The target was a DUF317 domain-containing protein.

Target sequence: MSWASWTTSGVFAGTGGVRTEEAGILSGDLTVHTTWSDGQASVAVQYSGSSDWFTLAGSPVPCPSEEESRAFHQSVVEAVRAGAGATVPPDGTAPAAPPTPAS

Starting antibody Fv, with heavy (HC) and light (LC) chains each numbered sequentially: VH: QVQLKESGPGLVAPSQSLSITCTVSGFSLTDFIVHWVRQPPGKGLEWLGVISIYGRPSYNSALMSRVSISKDNSKSQVFLKMKSLQTDDTAMYYCARESANRPGFINALQYWGQGTSVTVSS VL: QAVVTQESALTTSPGETVTLTCRSSTGAVADFHFPNWVQEKPDHLFTGLIGGASKRAPGVPARFSGSLIGDKAALTITGAQTEDEAIYFCALGFGLIRVFGGGTKLTVL

Predicted starting complex, target first:
């Protein structure tokens, strides 16, 4: 079986950034890459345009199918946009997004 | 000044359990990822698993029913436990740190312990 | 399920340039696979040389360089030296998971 992957660039992390295993909190313009393989999904992030990738904390998670990995990737992108020290949603499904407070 | 040192039992009887402790110095386990790797005699490297800086383990899928990894950040120790050992578990066992530098992290497995020999025999 | 494949052995001479390769059974190797290169010298002396495909670890001689060439990760030794005779393992990452290749025995004659 081959891997499936999803990439979204230009994802601006919300206030509080995202939490990585290797470098702590990242913030700013991020590229999010999700790899699905062997029933698991893994998420890497980079500052857009750099070659330095970091593991989004909570990765890998169970993900039963390639099709579900597409939805999972979108949930990660939304979590990154929300910021607040975001990590990978814990079960491979989209978590309830944190409520957006009235600005 | 970065050092990792494995300490294990040396000899283990078949069907018994193995505990190995990796004691680290020169860095904090809250900032760096530690992997466990073994090398059977005359063979290549086999990754066993990892403990995240947040304490979450991940394992080699072929071994995950028998392997447990944990750590104690305050003692600078990482623990490997394996159960139901057989003779083909005979190997040198290593802990290794990914090198990191924020920003500009280099996720190389730069620093390794000297290894501890484990022989599974009656 | 990924299988990481390396040349089993290569021979070079002092001063020559040699390139070791690392391929994945699942497809092209990219920098988000965190390609790593590890050197094993006699008496089980392991040292990480390269992380993140191309980033040299501190203190590693400049003759070692990592890259992505085609669908593979590569380690190039430019101007090989006799002390470079060793076994070289590549590892590819999937999240925090690592998969080692079988290792390449480099002989420098």
């Amino acid at each position: 079986m081959s891997w499936a992957s999803w990439t979204t660039s230009g994802v601006f992390a919300g206030t509080g950034g995202v939490r990585t295993e290797e470098a702590g909190i990242l913030s700013g313009d991020l590229t999010v890459h999700t790899t699905w393989s062997d029933g698991q999904a893994s998420v890497a992030v980079q500052y857009s345009g750099s070659s330095d990738w970091f593991t989004l904390a909570g990765s890998p998670v169970p993900c039963p199918s390639e099709e579900e990995s597409r939805a999972f990737h979108q949930s990660v992108v939304e979590a990154v946009r929300a910021g607040a020290g975001a990590t990978v949603p814990p079960d491979g499904t989209a978590p309830a997004a944190p409520p957006t407070p009235a600005s | 000044q970065v050092q990792l040192k494995e300490s294990g039992p040396g000899l283990v009887a078949p069907s018994q359990s193995l505990s190995i402790t990796c004691t680290v110095s020169g860095f904090s386990l809250t900032d760096f990822i530690v992997h466990w790797v073994r090398q059977p005699p005359g063979k290549g490297l086999e990754w066993l698993g990892v403990i995240s800086i947040y304490g979450r383990p991940s394992y080699n899928s072929a071994l995950m029913s028998r392997v447990s990894i944990s750590k104690d950040n305050s003692k600078s120790q990482v623990f490997l436990k394996m159960k139901s050992l057989q003779t083909d578990d005979t190997a040198m066992y290593y802990c290794a740190r990914e090198s990191a530098n924020r920003p500009g992290f280099i996720n190389a497995l730069q620093y390794w312990g000297q290894g501890t020999s484990v022989t599974v025999s009656s | 399920q990924a299988v990481v494949t390396q040349e089993s052995a290569l021979t070079t001479s002092p001063g020559e340039t040699v390139t070791l390769t690392c391929r994945s059974s699942t497809g092209a190797v990219a920098d988000f696979h965190f390609p790593n290169w590890v050197q094993e010298k006699p008496d089980h002396l392991f040292t990480g040389l390269i992380g993140g495909a191309s980033k040299r670890a501190p203190g590693v001689p400049a003759r070692f360089s990592g890259s992505l060439i085609g669908d593979k990760a590569a380690l190039t030794i430019t101007g090989a030296q006799t002390e470079d005779e060793a076994i070289y393992f590549c590892a590819l990452g999937f999240g925090l998971i690592r998969v080692f290749g079988g290792g390449t025995k480099l002989t420098v004659l």

All structures and binding changes described here were computed for each variant, and none was measured.

The first step combined HC p.Arg102His and LC p.Asp31Ser. The arginine had grazed target Glu22, while the aspartate had packed against and hydrogen-bonded to target Trp53. Predicted binding was essentially unchanged, and neither mutation was kept. HC His102 made a main-chain hydrogen bond with Glu22, and LC Ser31 preserved the bond to Trp53 without the packing, suggesting that a small polar group sufficed there.

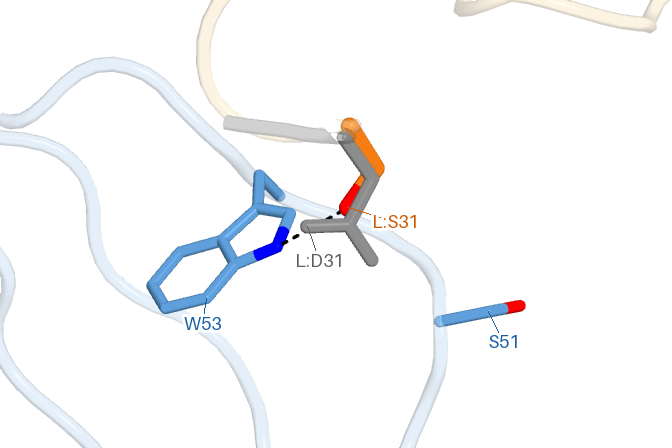
LC p.Asp31Ser near target Ser51 and Trp53, with the old side chain gray, the new one orange and target residues blue. The close-ups each come from a single predicted structure, whose polar contacts are dashed; some don't hold up in repeat predictions, and the text doesn't count them.

Next, HC p.Ile33Ala shortened a CDR-H1 side chain that lay just within reach of target Glu21 and Glu22. The calculation strongly disfavored it and gave no reliable binding pose. Such faint contacts did not explain the loss; the isoleucine may have braced the neighboring loops.

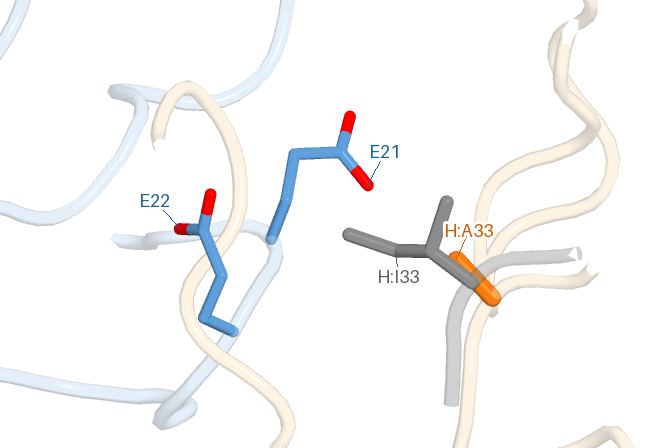
HC p.Ile33Ala, laid onto the earlier pose, beside target Glu21 and Glu22.

HC p.Arg102His was then tried alone, again replacing the arginine that skimmed target Glu22. It was predicted to be harmless but brought no gain, and arginine stayed. The histidine found no steady partner, so this position apparently contributed little in the starting pose.

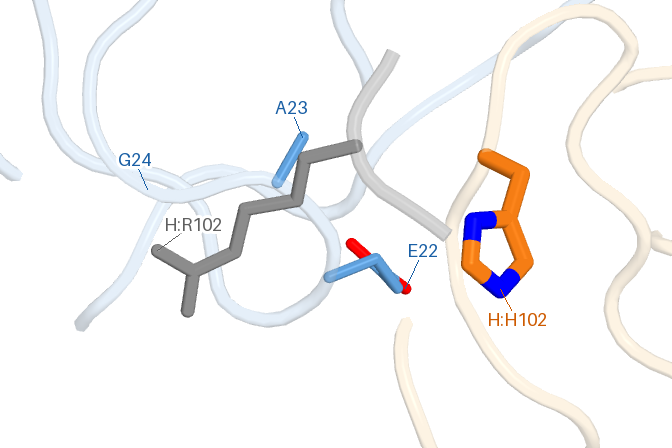
HC p.Arg102His near target Glu22, Ala23 and Gly24.

HC p.Ser52Asp and LC p.Phe32Glu followed. The serine had sat at the fringe of target Glu21, and the phenylalanine had rested on target His33 and Trp53. The pair came out far behind in the prediction, with no dependable pose. A carboxylate beside Glu21 could have been repelled, and another could have spoiled the aromatic packing, but the effects were not separated.

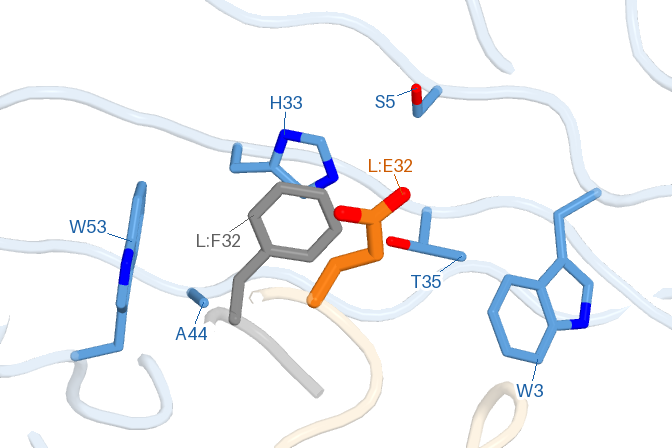
LC p.Phe32Glu, laid onto the earlier pose, among target Trp3, His33, Thr35 and Trp53.

LC p.Phe34Trp enlarged a CDR-L1 ring that leaned on target Trp53. The calculation was indifferent, and phenylalanine was retained. The indole also reached target Ala44 and Phe54 and hydrogen-bonded to the Trp53 backbone, while LC Asp31 lost its packing on Trp53. There seemed to be room for a larger ring, but no net reward.

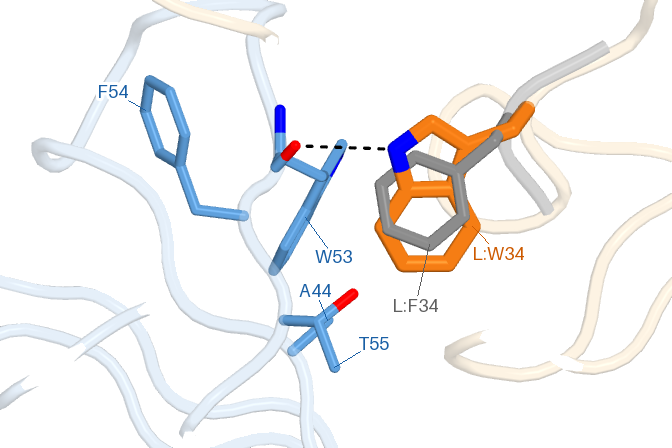
LC p.Phe34Trp with target Ala44, Trp53, Phe54 and Thr55.

In CDR-L3, LC p.Phe94Pro replaced a ring that lay against target Trp3. This was predicted to boost binding, and the variant became the best design so far. Proline settled against Thr35 and Ser42 on the target's strands. Its compact ring, which restricts the backbone, may have held the loop in a shape suited to that surface.

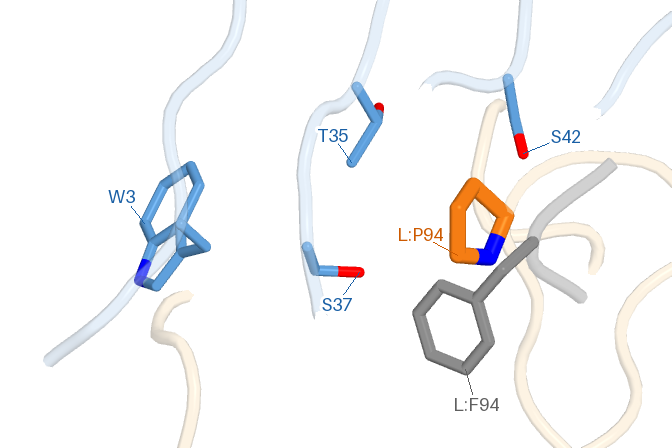
LC p.Phe94Pro with target Trp3, Thr35, Ser37 and Ser42.

On that background came HC p.Ser52Phe, LC p.Ala53Thr and LC p.Leu96Ile. The serine had by then formed a hydrogen bond to target Glu21, the alanine had no steady contact, and the leucine had packed against target Glu21 and Thr55. The variant was a better predicted binder, and all three mutations were carried forward.

HC Phe52 now covered Glu21 and Thr55, while LC Ile96 only brushed Thr55 and LC Thr53 made no lasting contact. The pose shifted: HC Ile53 moved from target Glu21 to Glu22, and HC Arg56 and HC Arg102 formed salt bridges with target Glu21 and Asp52, respectively. Better charge pairing plausibly helped, though this step alone could not credit any one mutation.

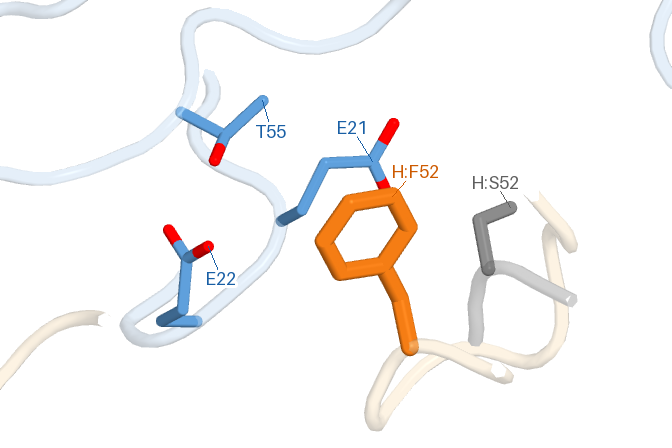
HC p.Ser52Phe with target Glu21, Glu22 and Thr55.

The next step joined HC p.Arg56Leu, HC p.Arg102Tyr and LC p.Lys55Leu. Besides their salt bridges, HC Arg56 had hydrogen-bonded to the target's Ser59 backbone and HC Arg102 to target Ser51, which the lysine only grazed. The combination was predicted to diminish binding sharply and was discarded. No credible pose emerged, probably because so much positive charge had been withdrawn from an acidic surface.

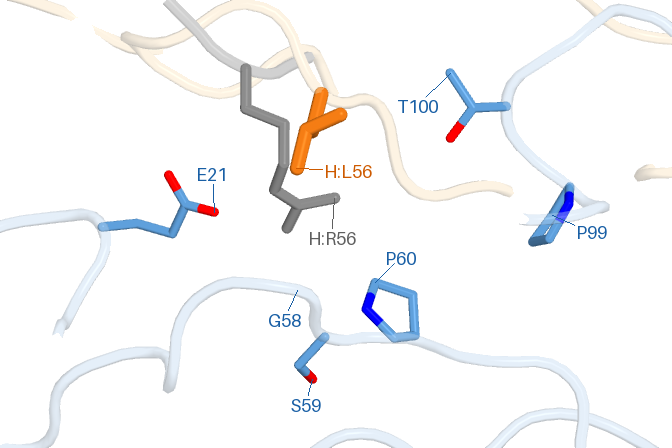
HC p.Arg56Leu near target Glu21, Gly58, Ser59 and Pro60.

HC p.Gly104Leu, HC p.Phe105Val and HC p.Ile106Thr altered adjacent residues of CDR-H3. The glycine had lightly touched target Glu22, Trp53 and Phe54; the phenylalanine had packed against these as well as Ala44 and Thr55; and the isoleucine had leaned on Trp53. This set was heavily disfavored by the calculation. HC Leu104 reached target Asp52 and Phe54, and HC Thr106 still met Trp53. HC Val105 kept a main-chain hydrogen bond to Trp53 but no longer packed on Glu22 or Ala44. Losing the broad ring was a likely cost, as was losing glycine's flexibility.

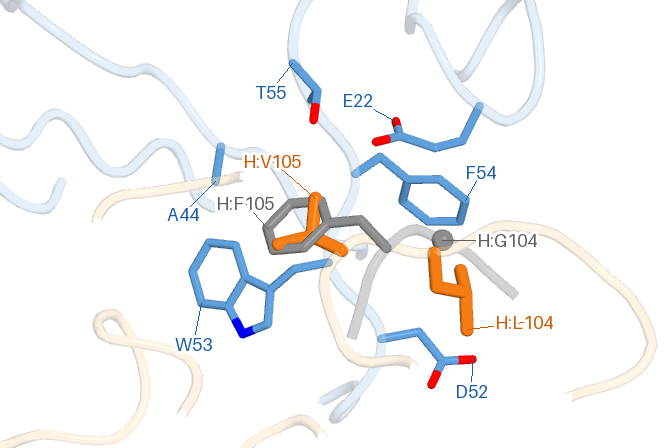
HC p.Phe105Val and HC p.Gly104Leu among target Glu22, Ala44, Asp52, Trp53, Phe54 and Thr55.

HC p.Phe52Ser restored the starting residue in place of the ring lying across target Glu21 and Thr55. It came out behind in the prediction, so phenylalanine remained. Serine scarcely reached Glu21, the pose shifted, and HC Arg56 lost both its salt bridge and its bond to target Ser59. This isolated a benefit of HC Phe52, which apparently supported the pose that allowed those interactions.

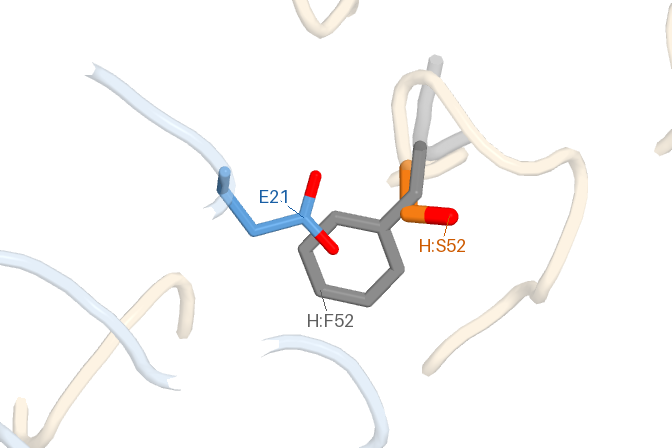
HC p.Phe52Ser beside target Glu21, with the old binder laid onto the new pose.

HC p.Arg102Gln, HC p.Ile106Leu and LC p.Pro94Leu were tested together. The original residues had engaged target Ser51 and Asp52, Trp53, and Thr35 and Ser42, respectively. The result was a much poorer predicted binder. Neither new HC residue held a steady contact, although LC Leu94 packed on Thr35 and made a backbone hydrogen bond to Ser42. The loosened grip of CDR-H3 and the loss of proline's rigidity could each have contributed.

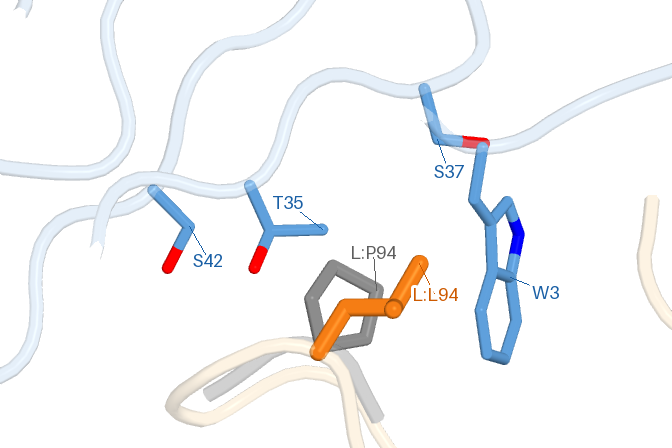
LC p.Pro94Leu with target Trp3, Thr35, Ser37 and Ser42.

LC p.Pro94Ile changed only the proline seated on target Thr35 and Ser42. It was predicted to be very harmful. Isoleucine met target Trp3 instead, as phenylalanine had, and HC Phe105 lost its packing on target Glu22 and its main-chain bond to Trp53. Hydrophobicity alone thus seemed insufficient here, and proline's shape may have helped to seat both chains.

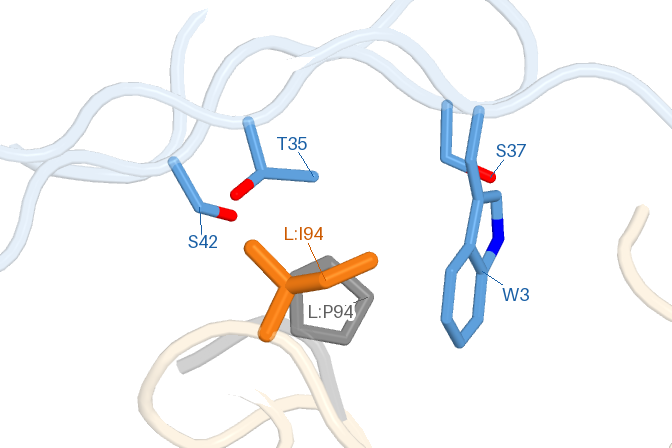
LC p.Pro94Ile with target Trp3, Thr35, Ser37 and Ser42.

In CDR-H2, HC p.Tyr54Val, HC p.Ser58Thr and HC p.Tyr59Ile came next. HC Tyr54 had rested on target Glu21 and Gly24, the serine had skimmed target Pro60, and HC Tyr59 had no steady partner. The variant fell far behind in the prediction and was dropped. HC Thr58 packed against Pro60, but HC Val54 hardly reached Glu21 and HC Ile59 stayed out of contact. The pose moved, breaking the HC Arg102 salt bridge and the HC Phe105 main-chain bond. One or both tyrosines may have been steadying the arrangement.

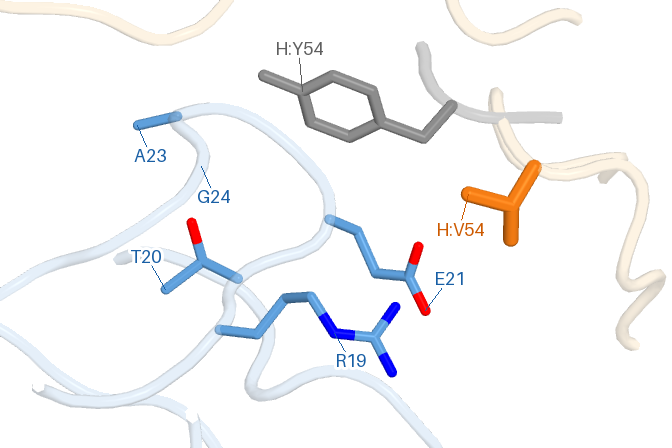
HC p.Tyr54Val near target Arg19, Thr20, Glu21, Ala23 and Gly24.

HC p.Arg56Leu was then paired with LC p.Pro94Gln. The arginine had engaged target Glu21, Gly58 and Ser59, and the proline target Thr35 and Ser42. The calculation strongly disfavored the pair and could not place the antibody with confidence. Leucine could supply neither the salt bridge nor the side-chain hydrogen bond, but since replacing the proline alone had already been costly, the arginine's share remained uncertain.

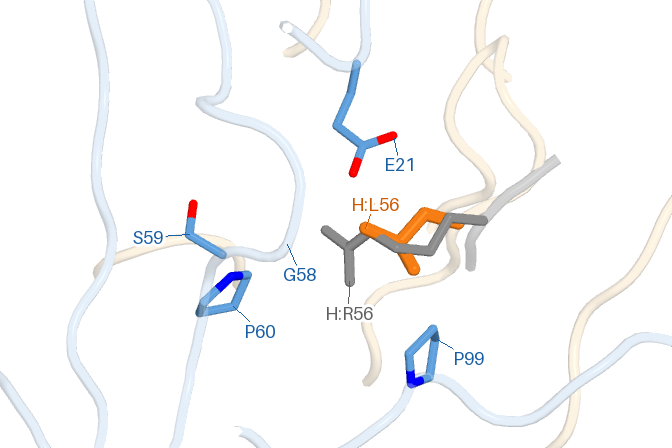
HC p.Arg56Leu, laid onto the earlier pose, near target Glu21, Gly58, Ser59 and Pro60.

HC p.Ser58Thr returned alongside LC p.Ala30Thr. The serine had been at the edge of target Pro60, and the alanine had made no lasting contact. Together they were predicted to be helpful, and both entered the best design so far. HC Thr58 packed on Pro60, its added methyl group a reasonable match for that nonpolar ring. LC Thr30 had no steady contact, but LC Phe32 shifted its packing from target Trp3 to Trp53, and LC Pro94 gained Trp3. Either threonine could have been responsible for the improvement.

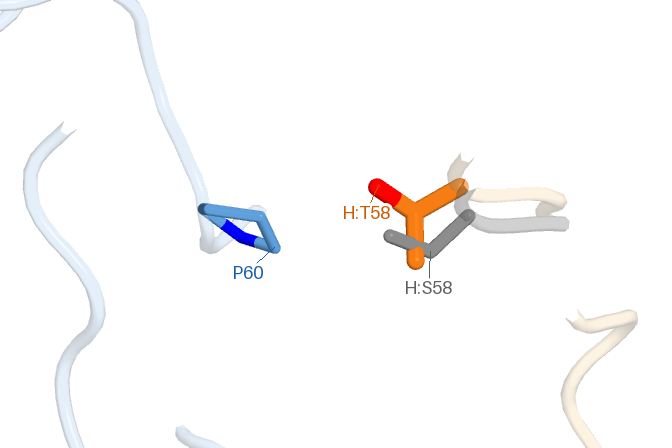
HC p.Ser58Thr beside target Pro60.

Another step combined HC p.Phe52Tyr, HC p.Gly104Asp and LC p.Ile96Lys. The phenylalanine had covered target Glu21 and Thr55, the glycine had grazed target Glu22, Trp53 and Phe54, and the isoleucine had brushed Thr55. This variant was a poorer predicted binder and was not kept. HC Tyr52 preserved the ring's contacts, and LC Lys96 only skimmed Glu22 and Thr55. HC Asp104, however, lay close to target Asp52, and nearby HC Arg102, HC Pro103 and HC Phe105 each lost an interaction. Repulsion between the aspartates was a plausible cause, though it was not isolated.

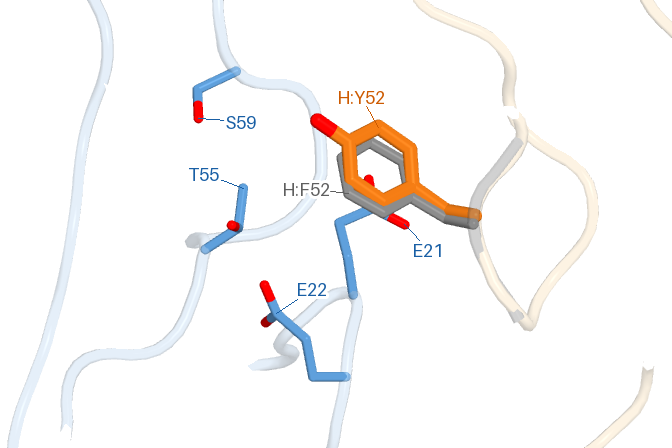
HC p.Phe52Tyr with target Glu21, Glu22, Thr55 and Ser59.

The best design overall carried HC p.Ser52Phe and p.Ser58Thr with LC p.Ala30Thr, p.Ala53Thr, p.Phe94Pro and p.Leu96Ile. It came out far ahead of the start in the prediction, with a confidently modelled interface.

Final sequence: VH: QVQLKESGPGLVAPSQSLSITCTVSGFSLTDFIVHWVRQPPGKGLEWLGVIFIYGRPTYNSALMSRVSISKDNSKSQVFLKMKSLQTDDTAMYYCARESANRPGFINALQYWGQGTSVTVSS VL: QAVVTQESALTTSPGETVTLTCRSSTGAVTDFHFPNWVQEKPDHLFTGLIGGTSKRAPGVPARFSGSLIGDKAALTITGAQTEDEAIYFCALGPGIIRVFGGGTKLTVL

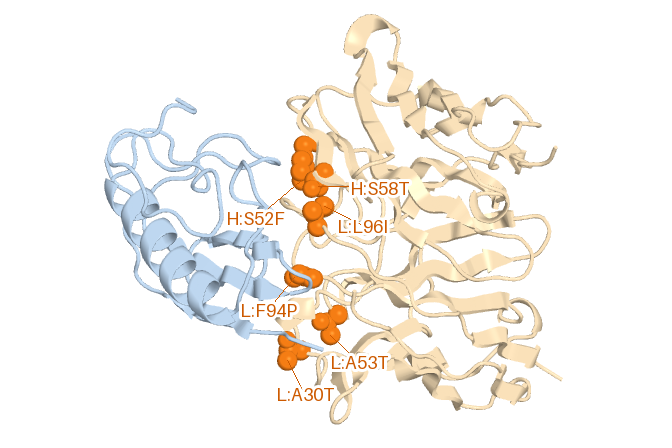
The final complex, with the target pale blue, the binder pale orange and side chains that differ from the start as orange spheres.

For this target, the predictions favored an aromatic ring at HC 52 over target Glu21 and Thr55, and proline at LC 94 against target Trp3, Thr35 and Ser42. These preferences, along with keeping HC Ile33, were supported by single mutations. Combined mutations pointed less firmly to arginines at HC 56 and HC 102 for target Glu21 and Asp52, tyrosine at HC 54 by Glu21 and Gly24, and threonine at HC 58 against Pro60. They also suggested surrounding target Trp53 with aromatic and nonpolar side chains, supplied by HC Phe105, HC Ile106, LC Phe32 and LC Phe34.

The calculation disfavored variants that put acidic residues beside target Glu21 or Asp52, removed the paired arginines, shrank the contacting aromatic rings of the heavy chain, or replaced LC Pro94 once it was in place.